A surface that mixes greasy side chains with acids poses a chemical problem: a binder must cover the nonpolar patches without stranding polar groups away from water. The site on this addiction module antidote protein from Cyanophyceae was such a surface, built from helices and adjoining loops.

Target sequence: MSKKLRNHDEVVFEQLLNPEMAKAYLDVALEEYEQDGDLGFFLEALRNVVEARSGMTSLAEKTGLNRQNLYRVLSPEGNPELRTISLILHHLGYRLSVQPIQS

Starting nanobody, numbered sequentially along the chain: QVQLVESGGGLVQAGASLRLSCAASGSFSDIKLIIVGWYRQAPGKQRELVAAIIYRSDKTNYADSVKGRFTISRDRAKNMVYLQMNSLKPEDTAVYYCNFLSSHKYGAGVSWGQGTQVTVSS

Predicted structure:
Amino acid sequence: MSKKLRNHDEVVFEQLLNPEMAKAYLDVALEEYEQDGDLGFFLEALRNVVEARSGMTSLAEKTGLNRQNLYRVLSPEGNPELRTISLILHHLGYRLSVQPIQS
Amino acid sequence: QVQLVESGGGLVQAGASLRLSCAASGSFSDIKLIIVGWYRQAPGKQRELVAAIIYRSDKTNYADSVKGRFTISRDRAKNMVYLQMNSLKPEDTAVYYCNFLSSHKYGAGVSWGQGTQVTVSS
Repeated sequence: MSKKLRNHDEVVFEQLLNPEMAKAYLDVALEEYEQDGDLGFFLEALRNVVEARSGMTSLAEKTGLNRQNLYRVLSPEGNPELRTISLILHHLGYRLSVQPIQS
Repeated sequence: QVQLVESGGGLVQAGASLRLSCAASGSFSDIKLIIVGWYRQAPGKQRELVAAIIYRSDKTNYADSVKGRFTISRDRAKNMVYLQMNSLKPEDTAVYYCNFLSSHKYGAGVSWGQGTQVTVSS
């Protein structure tokens, strides 16, 4: 008996529960942003990881950030401050770092 | 529009090796962020993830039951993803599938294909 089609979010969600996969997922999304400047794509990827791991309500509670504002800044049209990105990443167990550009 | 086709299964003795292949009909490089996974389903059981790879970073993840025995890899030039299965055990008997896990905005198949049967006799 074959399973029915699952929507894209369900498949992505299952992988993002794994912390190493979530980190690699964000790394690829950030690399794509560095190549083409598509901030909206990266913000959606970040939101997907938050939703898979803890949810937006938990993020707002633990960081003290406004929940409605978090949805807005992590939308494809968002433009969050660096401080906001740093707080979200720390909530997920990550931190910003600088890597040399390698050819 | 990318379709994935599994191959390489067969009937083997315990302890043998097999290499499964996952071929794409389109290009993985046209998909901005892609994770490819190998799954398996034994009769009467739920489909389970066996191994996954983030295509552009080659970061991998394995189920505990196959760690150290199976290796997922990819060849970006050929648009192929592989599962090298060593030290096969009867409990590895299942239909094996590959599928996409992530493709924001650009579409990906989340439908399952026919898979490739792996049968390991004791």

The target offered V11, V12, F13, M21, A24, Y25, V28 and F41 for packing, among polar residues such as Q15, E20, E32 and E44. All structures and binding changes described here came from a model's predictions of each complex, not from measurement.

The first mutant changed the nanobody's I to V at position 35 in CDR1, and S to L at 103 and H to S at 104 in CDR3. I35 had touched target Y25, the S103 backbone had hydrogen-bonded to H8, and H104 to Y25 and N48. Predicted affinity hardly moved, and the parent sequence stayed. In a shifted pose, L103 lay against Y25, V28, A29 and F41, perhaps offsetting the lost histidine bonds.

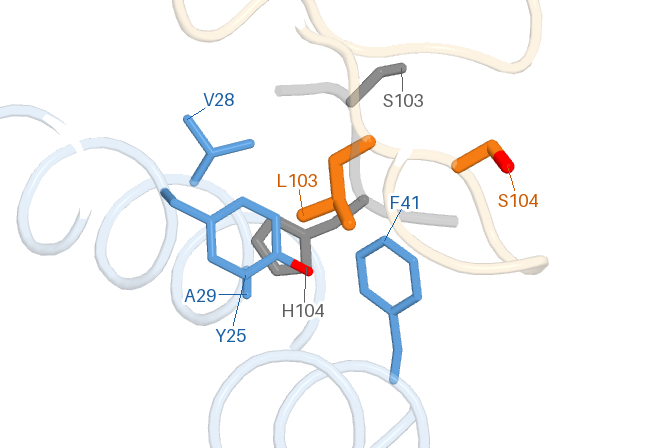
Positions 103 (S to L) and 104 (H to S) near target Y25, V28, A29 and F41, with the old binder overlaid on the new pose, old side chains gray, new ones orange and target residues blue. The close-ups each come from a single predicted structure, whose polar contacts are dashed; some don't hold up in repeat predictions, and the text doesn't count them.

The next changed I to K at position 35, the Y25 contact, and S to A at 103, the H8 contact. It was expected to be a far weaker binder and was set aside. No reliable pose emerged; a charge on a largely nonpolar patch was a plausible but unproven cause.

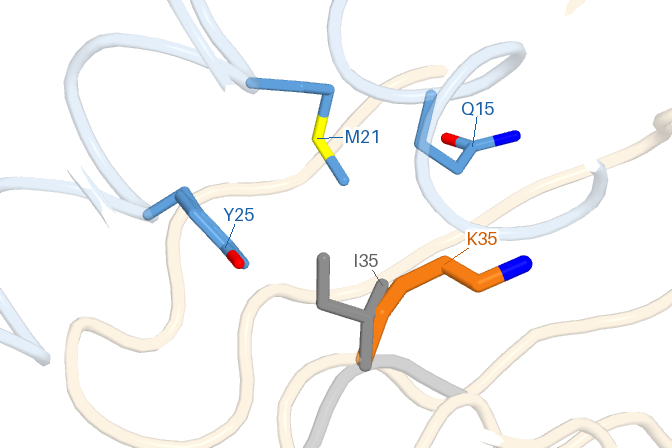
I to K at position 35, overlaid on the earlier pose near target Q15, M21 and Y25.

In CDR2, a change of R to Q at position 56 replaced a salt bridge partner of target E32. Predicted affinity increased greatly, and this became the parent sequence. Q56 rested on V28, and the nanobody shifted, bringing its Y39 and N99 onto target V12. The shorter, neutral side chain may have allowed a better overall fit, worth more than the ion pair.

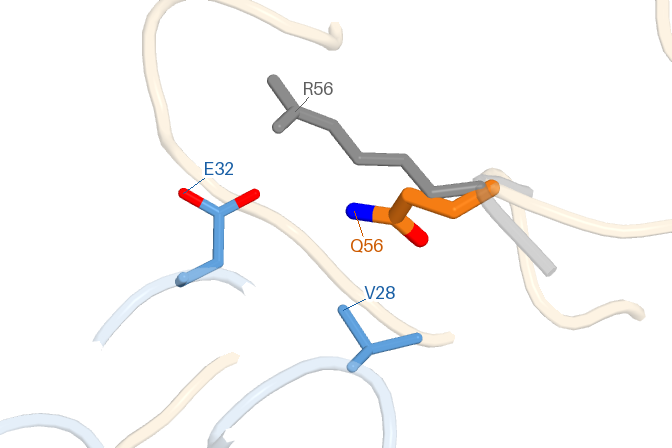
R to Q at position 56, with target V28 and E32.

Two CDR3 changes followed: N to T at position 99, which touched V12, and S to I at 102, which only grazed Y25, F41 and N48. They were expected to reduce affinity and were dropped. Neither new residue made much contact, and the shifted pose separated nanobody Y39 from V12. Branching beside the backbone may have reshaped the loop.

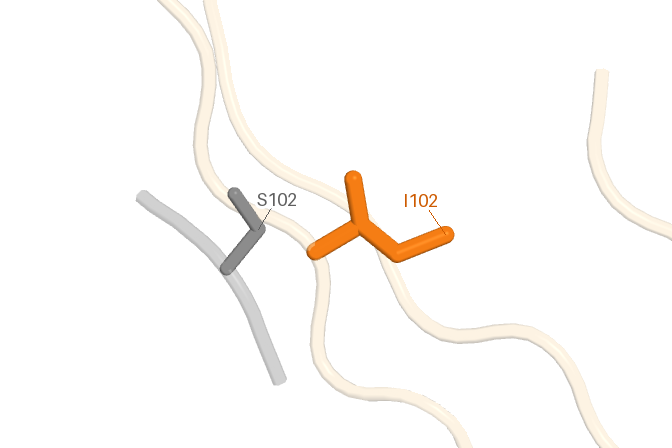
S to I at position 102, with the old binder overlaid on the new pose and no target residue close enough to draw.

Another mutant combined A to D at position 52, N to M at 61 and K to N at 105. A52 had skimmed target Q15 and M21, N61 had hydrogen-bonded to N18, and the K105 backbone to E44. A predicted loss left the parent sequence in place. M61 packed against N18 and M21 but could not replace the amide's bond, while D52 pressed a charge against Q15. Either might have contributed.

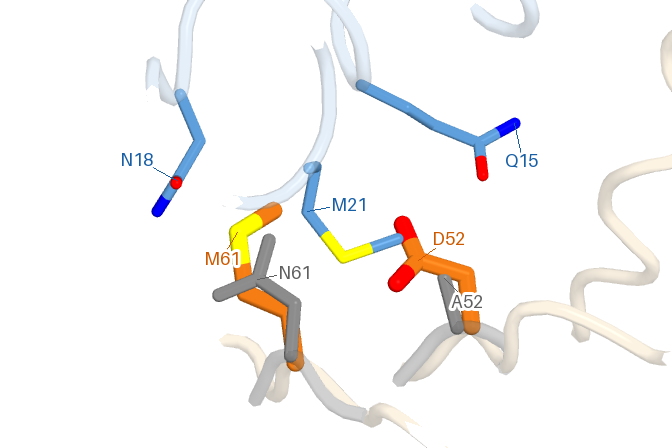
N to M at position 61 and A to D at 52, with target Q15, N18 and M21.

Next came K to H at position 32, N to W at 99 and K to H at 105. The old residues had, respectively, formed a salt bridge with target D36, touched V12 and bonded to E44. Predicted affinity decreased sharply, and none was retained. H32 met E32, H105 bonded to D38, and W99 reached V11 and Q15. The pose moved, possibly to accommodate the large indole.

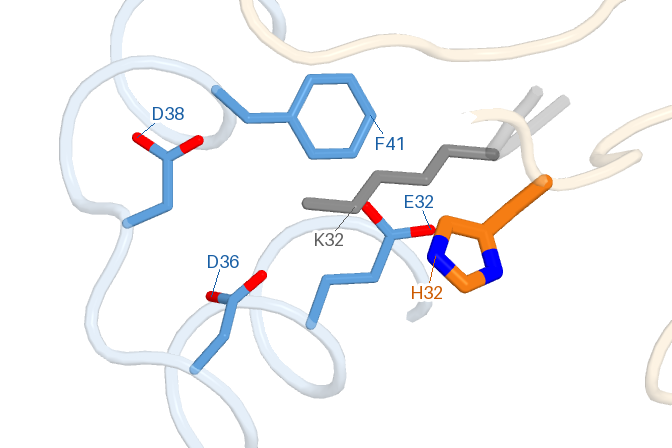
K to H at position 32, with target E32, D36, D38 and F41.

The change of S to L at position 103 was then made alone, where serine now lay against target F41, E44 and A45. Expected affinity was essentially unchanged, so serine stayed. Leucine touched the same residues, suggesting that there was room here but little reward for nonpolar bulk.

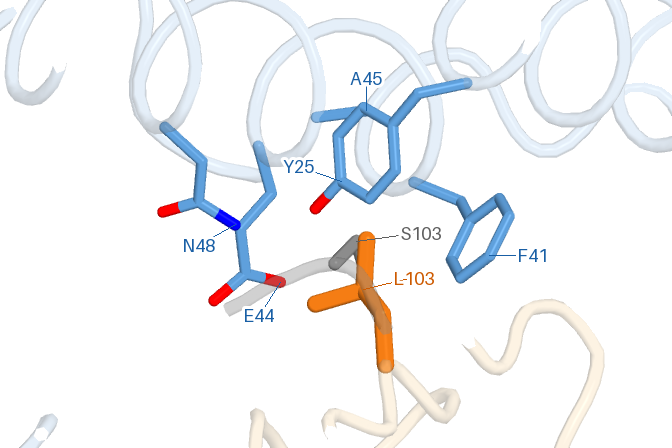
S to L at position 103, with target Y25, F41, E44, A45 and N48.

Aromatic rings entered through I to Y at position 34 and K to Y at 59. I34 had nestled against target Y25, V28 and F41, and K59 had formed a salt bridge with E20. This mutant was expected to be a weaker binder and was discarded. Y34 found no stable partner, and Y59 covered E20, M21 and A24 without a charge. Both lost packing and lost ion pairing probably mattered.

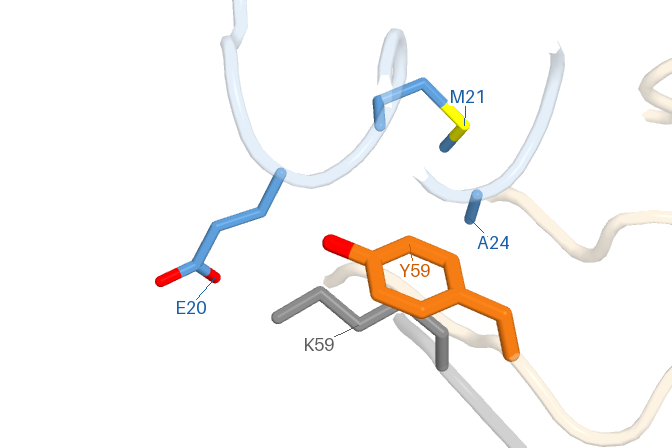
K to Y at position 59, with target E20, M21 and A24.

A single change, N to H at position 99, revisited the V12 contact. The predicted loss was large, and asparagine stayed. H99 touched V11, and the shifted pose took nanobody Y39 and W112 off V12. Every replacement tried here had accompanied a move away from V12, suggesting that asparagine's particular shape suited this pose.

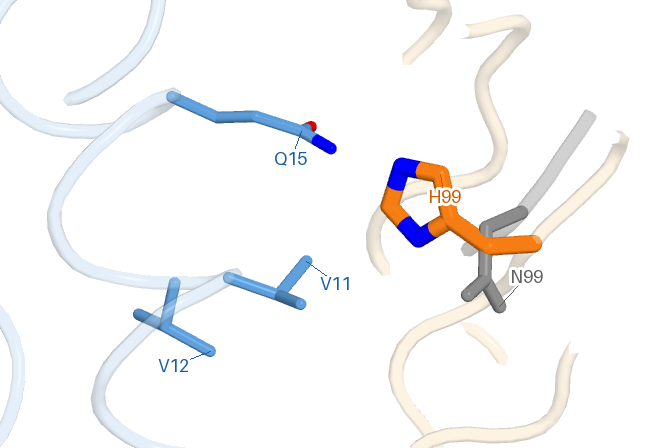
N to H at position 99, with target V11, V12 and Q15.

The following mutant changed S to Q at position 103, beside target F41, E44 and A45, and A to T at 108, which had no lasting contact. The pair was expected to enhance affinity and joined the parent sequence. Q103 kept the packing and added hydrogen bonds to Y25 and the F41 backbone, while T108 touched F13 and bonded to E44 and N48. These polar partners probably explained the predicted gain, though neither change was tested alone.

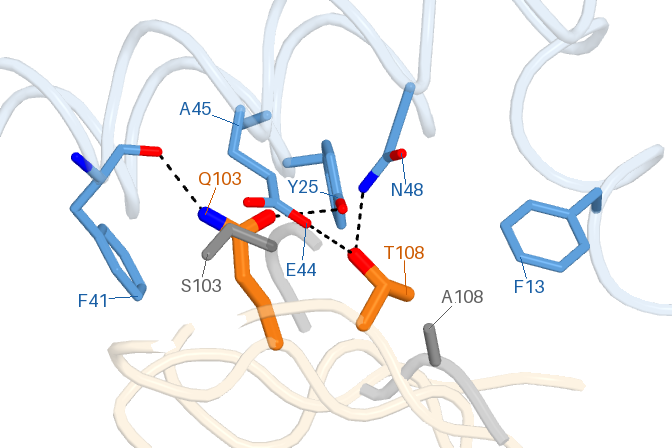
S to Q at position 103 and A to T at 108, with target F13, Y25, F41, E44, A45 and N48.

A change of K to L at position 59 probed the E20 salt bridge by itself. Predicted affinity decreased, so lysine remained. Like tyrosine earlier, leucine covered target E20, M21 and A24, implying that packing could not substitute for the positive charge.

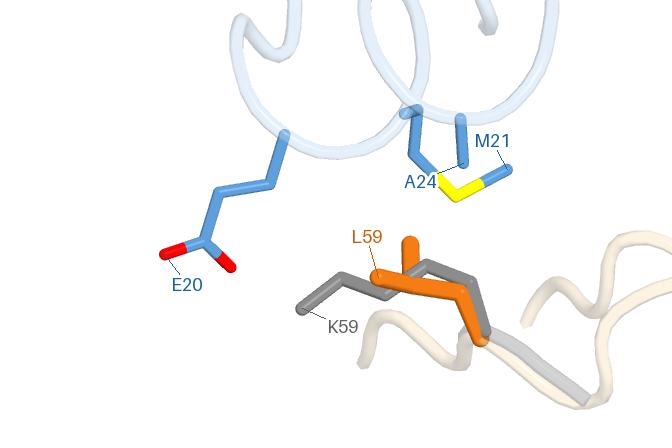
K to L at position 59, with target E20, M21 and A24.

At position 105, K was changed to R, the lysine now only brushing target D38. There was no clear predicted gain or loss, and the parent sequence stood. R105 formed a salt bridge with D38, but nanobody N61 lost a hydrogen bond to Q15 and T108 one to N48, perhaps cancelling the benefit.

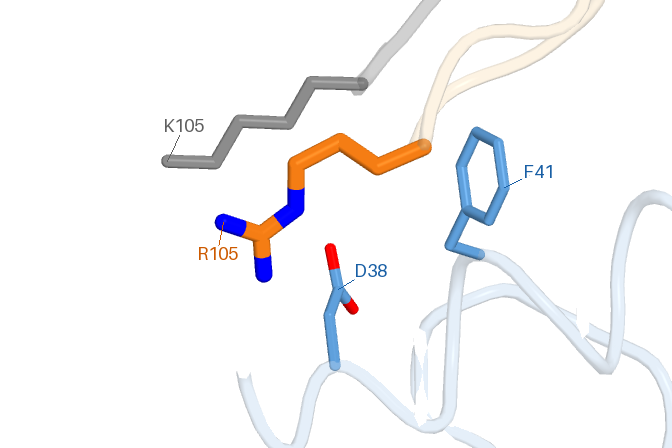
K to R at position 105, with target D38 and F41.

Then came I to V at position 35, H to S at 104 and V to Q at 110. I35 had touched target Q15 and Y25, H104 by now only grazed F41, and V110 lay on D9 and F13. This mutant was expected to be a stronger binder and became the parent sequence. V35 kept its packing and added a backbone hydrogen bond to Q15. S104 remained peripheral, while Q110 lay along V11 and V12 and bonded to the V12 backbone. The new bonds plausibly helped, but credit could not be divided.

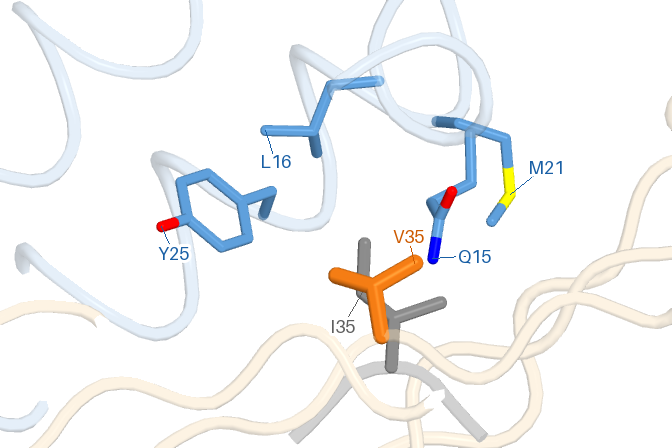
I to V at position 35, with target Q15, L16, M21 and Y25.

A further mutant changed I to M at position 54, S to Y at 104 and G to Y at 107. I54 had spanned target M21, A24 and Y25, while the others scarcely reached F41 and E44. It was expected to reduce affinity greatly and was not kept. In a shifted pose, M54 retained only A24, and the tyrosines met M1 and R6 near the target's N terminus. Thinner helix packing or a distorted CDR3 could have been responsible.

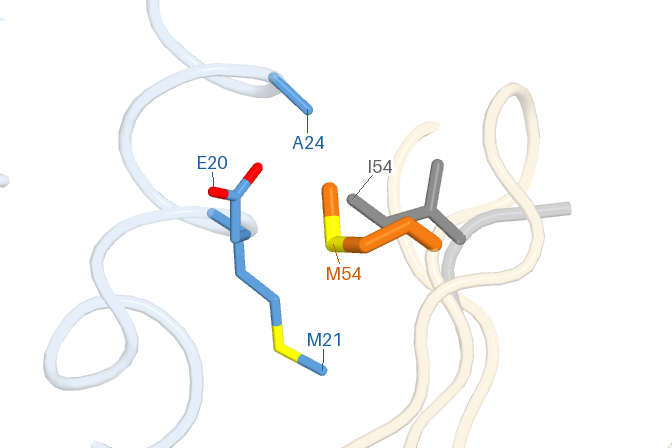
I to M at position 54 near target E20, M21 and A24, with the old binder overlaid on the new pose.

A change of S to N at position 104 tested that slight F41 contact alone. Predicted affinity held steady, and serine was retained. N104 touched target L5 with no other notable effect, consistent with a position at the rim.

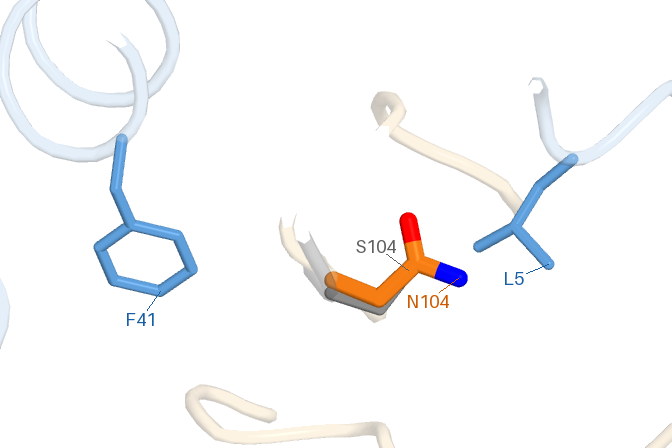
S to N at position 104, with target L5 and F41.

The change of V to A at position 35 trimmed the residue lying against target Q15 and Y25. Predicted affinity decreased steeply, so valine stayed. The nanobody adopted a different pose, with A35 on M21. A lone methyl group was probably too small to maintain the packing that isoleucine and valine supplied.

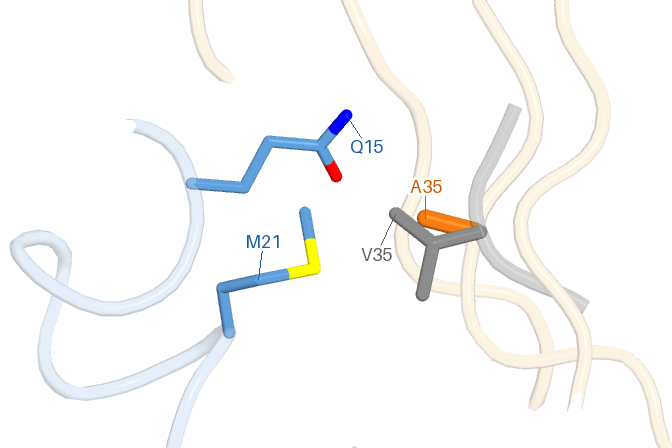
V to A at position 35 near target Q15 and M21, with the old binder overlaid on the new pose.

The best design therefore carried V35, Q56, Q103, S104, T108 and Q110, and was expected to be a far stronger binder than the starting nanobody.

Final sequence: QVQLVESGGGLVQAGASLRLSCAASGSFSDIKLIVVGWYRQAPGKQRELVAAIIYQSDKTNYADSVKGRFTISRDRAKNMVYLQMNSLKPEDTAVYYCNFLSQSKYGTGQSWGQGTQVTVSS

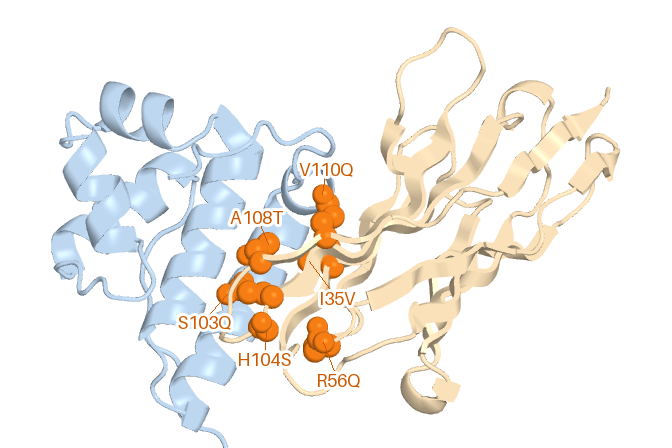
The final complex, with the target pale blue, the nanobody pale orange and side chains that differ from the start as orange spheres.

For this target, the predictions favored aliphatic packing bordered by well-placed polar groups. Nanobody L33, V35 and I54 covered the surface around target Y25, and position 35 needed a branched, nonpolar side chain. Framework Y39 and W112 held target V12, apparently helped by asparagine at 99, which bonded to Q15. Position 59 favored lysine opposite E20, whereas 56 preferred glutamine to arginine. Glutamines at 103 and 110 and threonine at 108, each introduced alongside other changes, supplied hydrogen bonds, and 104 tolerated small polar residues. The predictions argued against alanine at 35, histidine at 99 and uncharged residues at 59, and, less certainly, against lysine at 35 or added aromatic bulk in CDR1 and CDR3.